# Antibody Fv designs against a bacterial CopG-family ribbon-helix-helix protein

Target sequence: MRSRTNQIIIRLSDEELADLNEKVSRVRGSRERFIRQCISGAAIREAPSVDVPKLIYEVRRVGASLNRILIIANAKGLLEVPELRRAMERNRELEVRIVDAYTKD

Starting Fv, with each chain numbered sequentially: VH: EVQLVESGGGLVQPGGSLRLSCAASGFTSSNYFIHWVRKAPGKGLEWVARIYSSLGSTRYADSVKGRFTISADTSKNTAYLQMNSLRAEDTAVYYCSRESSSPQYGFAYWGQGTLVTVSS VL: DIQMTQSPSSLSASVGDRVTITCRASQDIYDGLAWYQEKPGKAPKLLIYSADTLQSGVPSRFSGSRSGTDFTLTISSLQPEDFATYYCQQNFLLPVTFGQGTKVEIK

Predicted complex (target, then binder):
């Protein structure tokens, strides 16, 4: 009995097919073996359970508000505002982490 | 005066390597995004890579992924783009650009560009 | 990836004309759009960020607006120094993407 009994059909553009064949030519084995290796090594990006784009937008709005407060503080001569600057940096780091997780390589 | 100066461009054969530098001066904040953007002859602007300095978080365009590496040395206020396995289509003027916490979504600071030519 | 469809690809106009350039995003990018001016041999110059906010030092004849995923750069009265190529850019999500550019030529 064959250990692999399932078959799928996939349609590719001319460009996609050329790219696949070029990659296969650089490795040992068949096109089927190459595809199976890609499947076993593939990273899956799951659809988020929350509206992540809106979350990103809202985090960015908080950052914009903090920046406006900094501008006002500087205009009033408050040049040493380390807690405000720390809050802005933490907000920016949060944004980057969310964006990186959402748009994973 | 705020300034970004790119260097390290030149002529290189296909498969070769170059390292670009982006030296920053006049900035008051050490925490920032650095982007590389390129413009090939007869083509538009193409984003290449980004690093966020405090986290060391890097991202790349698909066209350069696996071949280019962006890095930063905050003690020297300098960012780098290591370009390996160069191809003819990588021929372009390469700009570095810096954004800080404000303006949040615009690339307000650009260097003058450095030309990379990949040719036999 | 978020595609930015910019139109027109080129236009010709006279000094004093009102010029409008449009950009459409393939998905919602909120206000995450910027406009740049590029002249030959020079780095791009930021004009508008956050869809409608004028960058410091940019003449007030430049303005930006948003309607959903449609974005517009307007030059209210074209000047000789405004002939250039203009790009929109989204930086809402990675990868950062640019429109194809609009070359503005003065008649």
């Amino acid at each position: 009995m064959r250990s692999r009994t399932n078959q799928i059909i996939i349609r590719l553009s001319d460009e996609e097919l050329a790219d696949l064949n070029e990659k296969v030519s650089r490795v040992r084995g068949s096109r089927e073996r190459f595809i199976r290796q890609c499947i076993s090594g593939a990273a899956i990006r799951e659809a988020p359970s929350v509206d992540v784009p809106k979350l990103i937008y809202e985090v960015r709005r908080v950052g914009a508000s903090l920046n406006r407060i900094l501008i006002i503080a500087n205009a009033k001569g408050l040049l040493e505002v380390p807690e405000l600057r720390r809050a802005m940096e933490r907000n920016r780091e949060l944004e980057v982490r969310i964006v990186d997780a959402y748009t994973k390589d | 005066e705020v300034q970004l100066v790119e260097s390290g461009g030149g002529l290189v054969q296909p498969g070769g390597s170059l390292r670009l530098s982006c030296a920053a001066s006049g900035f008051t904040s050490s925490n920032y995004f650095i982007h590389w953007v390129r413009k090939a002859p007869g083509k538009g602007l193409e984003w290449v890579a980004r690093i966020y300095s405090s986290l060391g978080s890097t991202r790349y365009a698909d066209s350069v992924k696996g071949r280019f590496t962006i890095s930063a040395d905050t003690s020297k206020n300098t960012a780098y783009l290591q370009m390996n396995s160069l191809r003819a289509e990588d021929t372009a003027v390469y700009y570095c650009s810096r954004e800080s916490s404000s303006p949040q979504y615009g690339f307000a600071y650009w260097g003058q560009g450095t030309l990379v030519t990949v040719s036999s | 990836d978020i595609q930015m469809t910019q139109s027109p690809s080129s236009l010709s106009a006279s000094v004093g004309d009102r010029v409008t350039i449009t950009c459409r995003a393939s998905q919602d990018i909120y206000d995450g759009l910027a406009w740049y001016q590029e002249k030959p041999g020079k780095a791009p110059k930021l004009l508008i960020y956050s869809a409608d906010t004028l960058q410091s030092g940019v003449p007030s004849r430049f303005s930006g607006s948003r309607s959903g995923t449609d974005f517009t750069l307007t030059i209210s009265s074209l000047q000789p120094e405004d002939f250039a190529t203009y790009y929109c850019q989204q930086n809402f999500l990675l990868p950062v993407t640019f429109g194809q550019g609009t070359k503005v030529e003065i008649k």

All structures and statements about binding here come from computation, not from experiment.

## The light-chain loops and the heavy-chain edge

The first design is light-chain Asp31Ala + Asn91Phe, at residues that only graze target Tyr57 and Arg60, respectively. Predicted binding is much weaker than for the starting Fv, which serves as the reference. Ala31 loses contact and Phe91 still only brushes Arg60. These small changes do not explain the drop, though the bulky ring may disturb its loop.

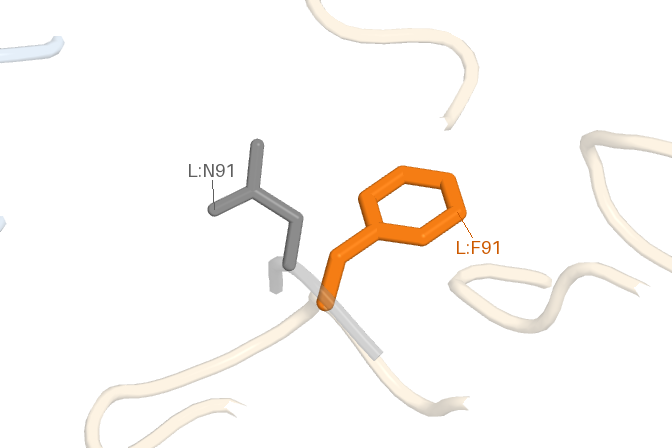
Light-chain Asn91Phe, with no target residue near enough to draw; close-ups show old side chains in gray, new ones in orange and target residues in blue. Dashes in these pictures mark polar contacts in a single prediction; only those that persist from model to model count as bonds in the text.

Heavy-chain Arg50Ser + Leu55Tyr replaces a salt bridge to target Asp100 and a leucine lying against target Glu93, Val96 and Arg97. Predicted affinity is about the same, and the reference stays. Ser50 makes no lasting contact, while Tyr55 covers Val96 and Arg97. Either the bridge is dispensable or the ring compensates.

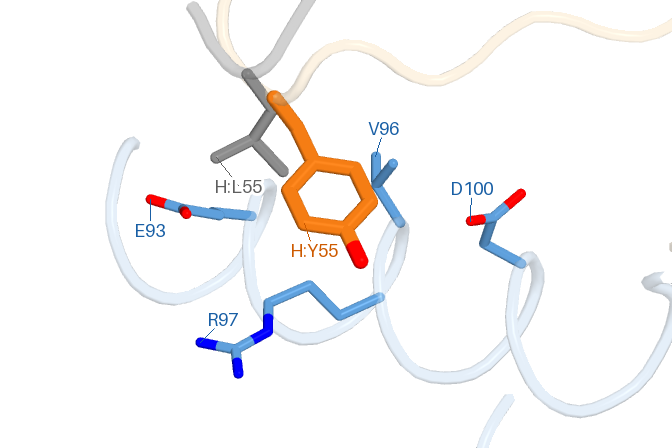
Heavy-chain Leu55Tyr with target Glu93, Val96, Arg97 and Asp100.

In heavy-chain Phe33Ile + light-chain Leu94Arg, the original ring rests on target Arg92 and Val96, and the leucine on target Val99. Predicted binding is essentially unchanged. Ile33 hardly reaches its partners, and Arg94 keeps Val99 but sits near the like-charged target Arg60. A new backbone hydrogen bond from light-chain Asn91 to Arg60 may offset these costs.

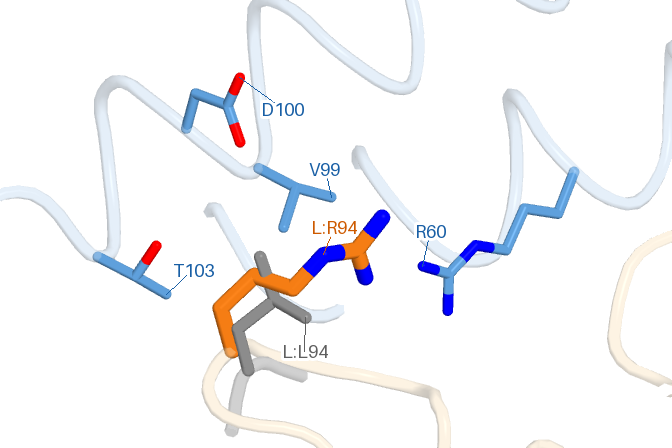
Light-chain Leu94Arg with target Arg60, Val99, Asp100 and Thr103.

Heavy-chain Ser100Gly + Ser101Gly alters CDR-H3 beside target Arg92, which Ser100 hydrogen-bonds through its backbone and Ser101 skims. Predicted affinity holds level. Neither glycine stays in contact, suggesting that these serines contribute little.

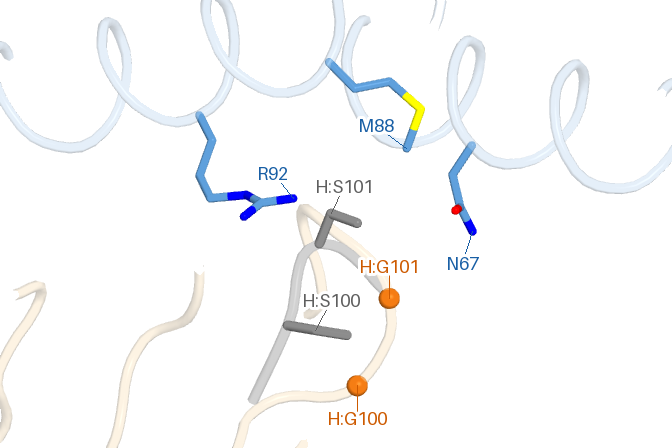
Heavy-chain Ser100Gly + Ser101Gly with target Asn67, Met88 and Arg92.

Light-chain Phe92Lys + Leu93Gly changes the middle of CDR-L3. Phe92 lies against target Pro53 and Tyr57, its backbone hydrogen-bonded to target Arg60, and Leu93 meets target Tyr102 and Thr103. Predicted affinity decreases sharply. The complex cannot be modelled reliably, so the new contacts are unknown. Losing neighboring hydrophobic side chains and adding positive charge near Arg60 are both plausible causes.

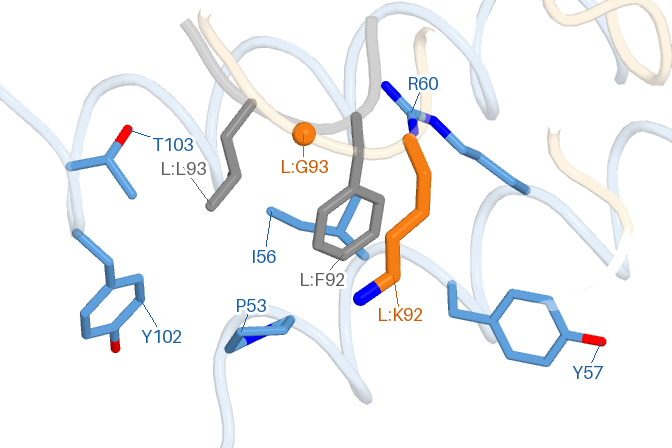
Light-chain Phe92Lys + Leu93Gly with target Pro53, Ile56, Tyr57, Arg60, Tyr102 and Thr103.

## The heavy-chain loops and the aromatic contacts

Heavy-chain Leu55Pro + Tyr105Arg removes the leucine on target Glu93, Val96 and Arg97 and the ring against target Arg60. Predicted binding is comparable to the reference. Pro55 falls out of contact and Arg105 just reaches target Asn67, so neither original side chain appears essential.

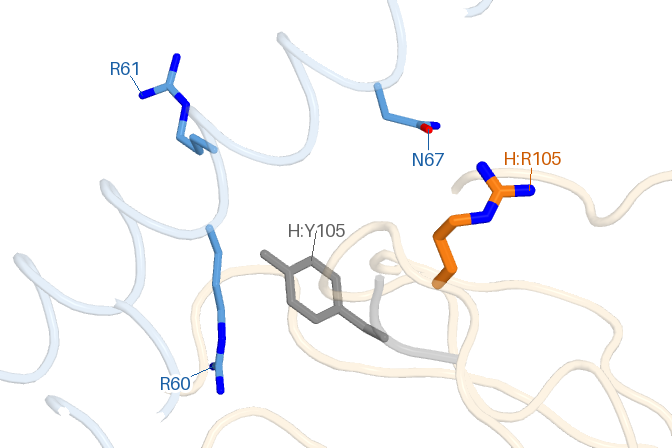
Heavy-chain Tyr105Arg with target Arg60, Arg61 and Asn67.

Next comes heavy-chain Arg59Leu + light-chain Tyr30Asp. Arg59 forms salt bridges with target Asp100 and Asp105 and hydrogen-bonds the Asp100 backbone, while Tyr30 leans on target Lys54 and Tyr57. Predicted affinity is far lower, and no dependable binding arrangement emerges. Leucine cannot pair with acids and aspartate lacks a broad packing face, so either mutation could be responsible.

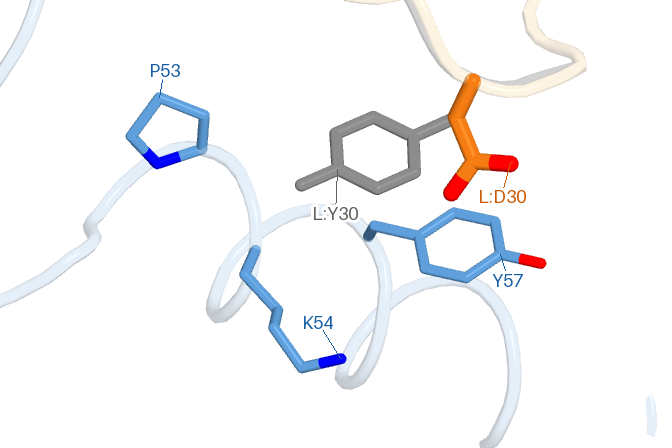
Light-chain Tyr30Asp, laid onto the earlier design's pose, with target Pro53, Lys54 and Tyr57.

Heavy-chain Arg50Phe + Tyr105Phe revisits the bridge to target Asp100 and the ring on target Arg60. Predicted binding is weaker. Phe50 finds no stable partner, Phe105 shifts to target Asn67, and heavy-chain Ser57 loses its hydrogen bond to Asp100. Since serine at 50 and arginine at 105 are tolerated in other pairs, a poorly accommodated ring may matter more than the missing bridge.

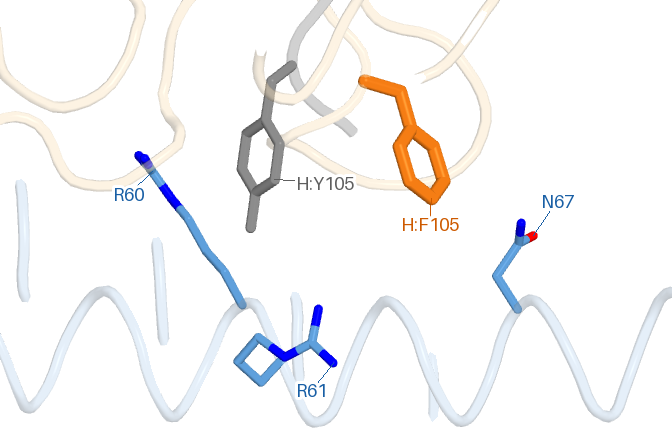
Heavy-chain Tyr105Phe with target Arg60, Arg61 and Asn67.

## Light-chain position 92 and the surrounding loops

Heavy-chain Tyr105Glu + light-chain Phe92Glu puts acids in place of the rings on target Arg60 and on target Pro53 and Tyr57. Predicted affinity decreases. Glu105 has no steady partner, and Glu92 bridges to Arg60 but gives up the ring's packing. Light-chain Leu93 and Leu94 also lose target Tyr102 and Val99, and heavy-chain Arg50 loses its bridge. The new charge pair apparently cannot cover these losses.

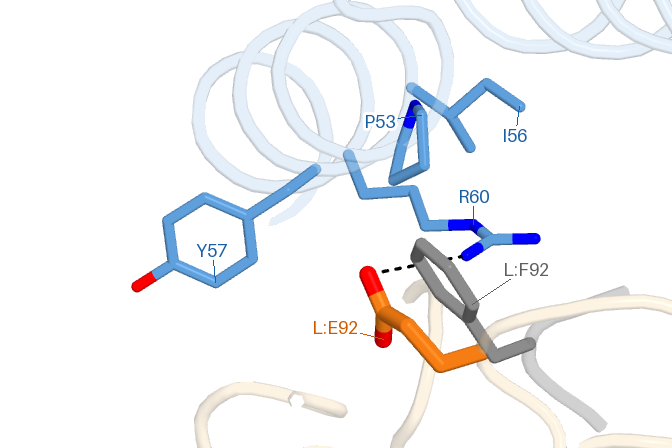
Light-chain Phe92Glu with target Pro53, Ile56, Tyr57 and Arg60.

Heavy-chain Asn31Lys + light-chain Phe92Val changes a residue grazing target Glu89 and the ring on target Pro53 and Tyr57. The result is lower predicted affinity. Lys31 gains a salt bridge to Glu89, but Val92 only skims target Pro53, Ile56 and Arg60, and the same Leu93, Leu94 and Arg50 contacts disappear. Valine is probably too short for this patch.

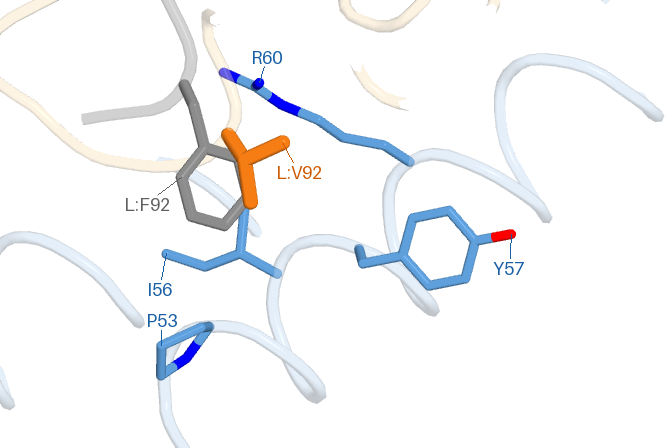
Light-chain Phe92Val with target Pro53, Ile56, Tyr57 and Arg60.

Heavy-chain Tyr52Phe + light-chain Phe92Tyr removes a hydroxyl from the ring on target Arg92 and Val96 and adds one to the ring on target Pro53 and Tyr57. Predicted binding is weaker. Both rings keep those partners, yet position 92 loses its backbone bond to target Arg60, and the same neighboring contacts go. A subtle shift of the Fv may be the cause.

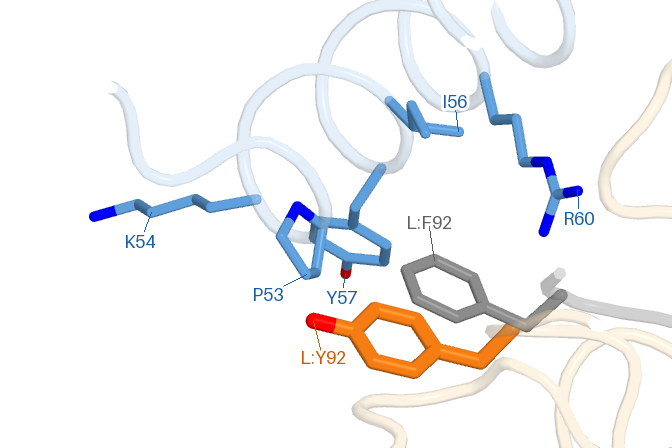
Light-chain Phe92Tyr with target Pro53, Lys54, Ile56, Tyr57 and Arg60.

In light-chain Asp31Met + Phe92Glu, the aspartate originally brushes target Tyr57, and the ring covers Tyr57 and Pro53. Predicted affinity is lower. Met31 remains marginal, while Glu92 bridges to target Arg60 and keeps Tyr57 but not Pro53. Heavy-chain Arg50 loses target Asp100 and lies near Arg60, a possible repulsion. Again, a salt bridge seems a poor substitute for the ring.

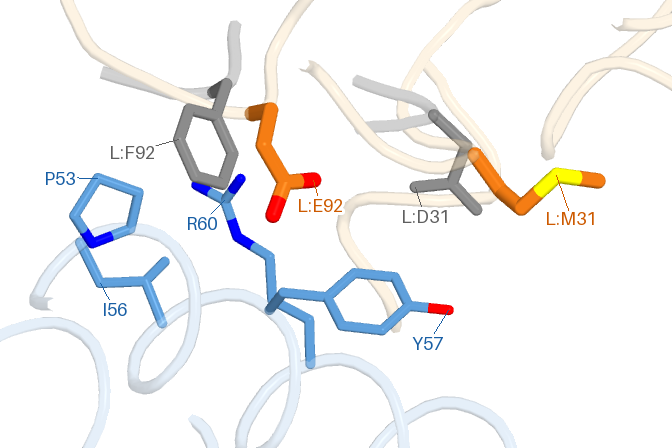
Light-chain Phe92Glu + Asp31Met with target Pro53, Ile56, Tyr57 and Arg60.

Heavy-chain Ser54Arg + light-chain Phe92Ile pairs a site without stable contact with the ring on target Pro53 and Tyr57. Predicted binding shows no real change, so the starting Fv remains the reference. Arg54 bridges to target Glu89 and rests on Glu93, and Ile92 covers target Pro53, Ile56 and Tyr57. Isoleucine may supply enough nonpolar surface, or Arg54 may mask a loss.

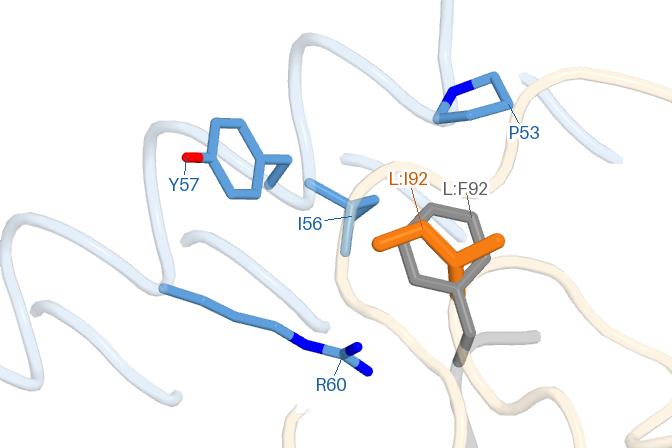
Light-chain Phe92Ile with target Pro53, Ile56, Tyr57 and Arg60.

## CDR-H3, CDR-L3 and CDR-H2

Heavy-chain Ser102Asp + light-chain Leu94Ile changes residues touching target Asn67 and Val99, respectively. Predicted affinity increases, and this design becomes the reference. Asp102 adds a hydrogen bond to Asn67, Ile94 lightly touches target Val99 and Thr103, and light-chain Tyr30 gains a bond to the target Lys54 backbone. A carboxylate is a good acceptor for an asparagine amide and may help, but neither mutation is tested alone.

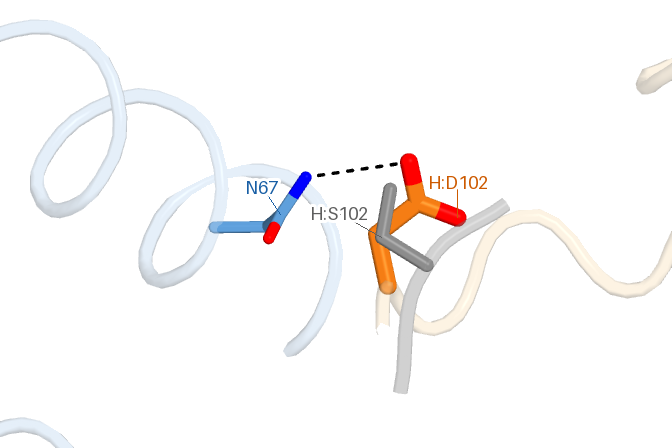
Heavy-chain Ser102Asp with target Asn67.

On this background comes heavy-chain Tyr52Thr + light-chain Phe92Trp. Tyr52 now spans target Arg92, Glu93 and Val96, and Phe92 spans target Pro53, Ile56 and Tyr57. Predicted binding is weaker. Trp92 keeps that patch and lies against target Arg60, though without the backbone bond. Thr52 scarcely reaches Val96, and heavy-chain Leu55 loses Glu93 and Val96, so thinner coverage of this helix is a likely contributor.

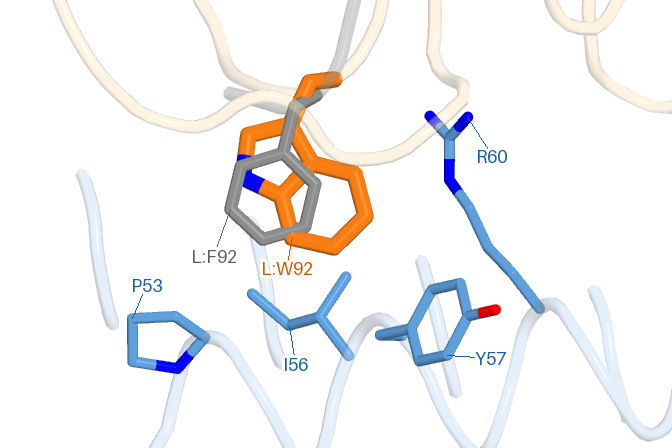
Light-chain Phe92Trp with target Pro53, Ile56, Tyr57 and Arg60.

Heavy-chain Arg59Gln + light-chain Leu93Asp replaces an arginine that bridges to target Asp100 and hydrogen-bonds target Thr103, and a leucine against target Tyr102 and Thr103. Predicted affinity decreases. Gln59 hydrogen-bonds Asp100 and Asp93 hydrogen-bonds Tyr102, but heavy-chain Arg50 also loses its bridge. Leaving Asp100 without a countercharge and putting an acid in a leucine's place probably both cost something.

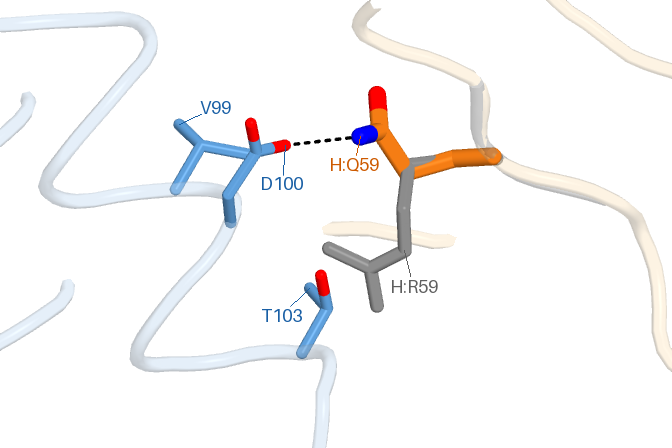
Heavy-chain Arg59Gln, with the old binder laid onto the new pose, and target Val99, Asp100 and Thr103.

Heavy-chain Ser57Thr + Glu99Ile changes a hydrogen-bond partner of target Asp100 and a salt-bridge partner of target Arg92. Predicted binding is stronger, and both mutations are carried forward. Thr57 only grazes target Val96 and Asp100, and Ile99 grazes Arg92. Elsewhere, heavy-chain Ser54 engages target Glu89 and Glu93, and Arg59 settles against Asp100. The benefit may therefore be indirect, and it cannot be assigned to one mutation.

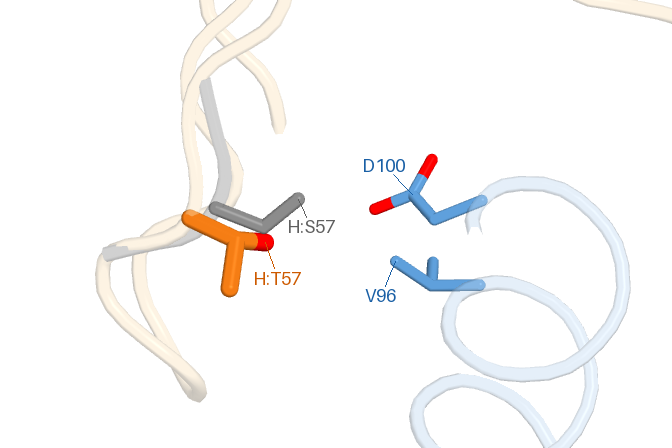
Heavy-chain Ser57Thr with target Val96 and Asp100.

## What the target asks of a binder

The best design carries heavy-chain Ser57Thr + Glu99Ile + Ser102Asp and light-chain Leu94Ile. Its complex is modelled with confidence, and its predicted affinity is much higher than at the start.

Final Fv: VH: EVQLVESGGGLVQPGGSLRLSCAASGFTSSNYFIHWVRKAPGKGLEWVARIYSSLGTTRYADSVKGRFTISADTSKNTAYLQMNSLRAEDTAVYYCSRISSDPQYGFAYWGQGTLVTVSS VL: DIQMTQSPSSLSASVGDRVTITCRASQDIYDGLAWYQEKPGKAPKLLIYSADTLQSGVPSRFSGSRSGTDFTLTISSLQPEDFATYYCQQNFLIPVTFGQGTKVEIK

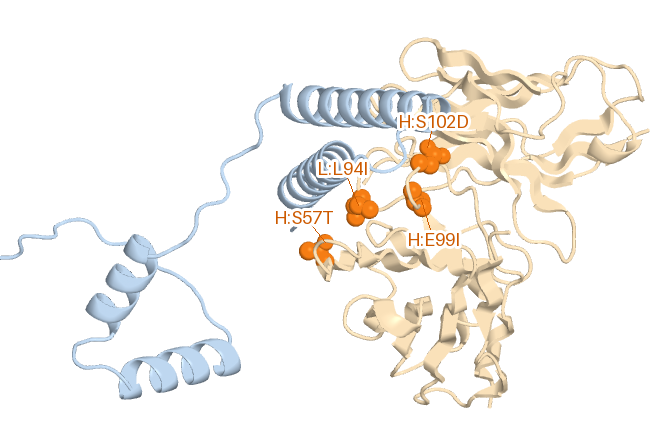
The final complex, with the target in pale blue, the binder in pale orange and side chains that differ from the start as orange spheres.

Although every mutation is tested in a pair, the predictions favor a consistent pattern. On the light chain, Tyr30 and a sizable nonpolar residue at 92, phenylalanine or possibly isoleucine, cover the patch around target Pro53 and Tyr57. Leu93 covers target Tyr102 and Thr103, Ile94 meets target Val99, and Asn91 hydrogen-bonds target Arg60.

On the heavy chain, the predictions favor keeping Tyr52 over target Arg92, Glu93 and Val96, and a positive charge at 59 facing target Asp100. Phe33, Arg50, Leu55, Ser100 and Tyr105 also make contact but tolerate some substitutions. The retained mutations are favored as pairs, and the bond from heavy-chain Asp102 to target Asn67 is not evident in the final model.

The predictions argue against charged residues at light-chain 92 and 93, and more tentatively against phenylalanine at light-chain 91 or heavy-chain 50. Here, an added salt bridge is not expected to make up for lost nonpolar packing reliably.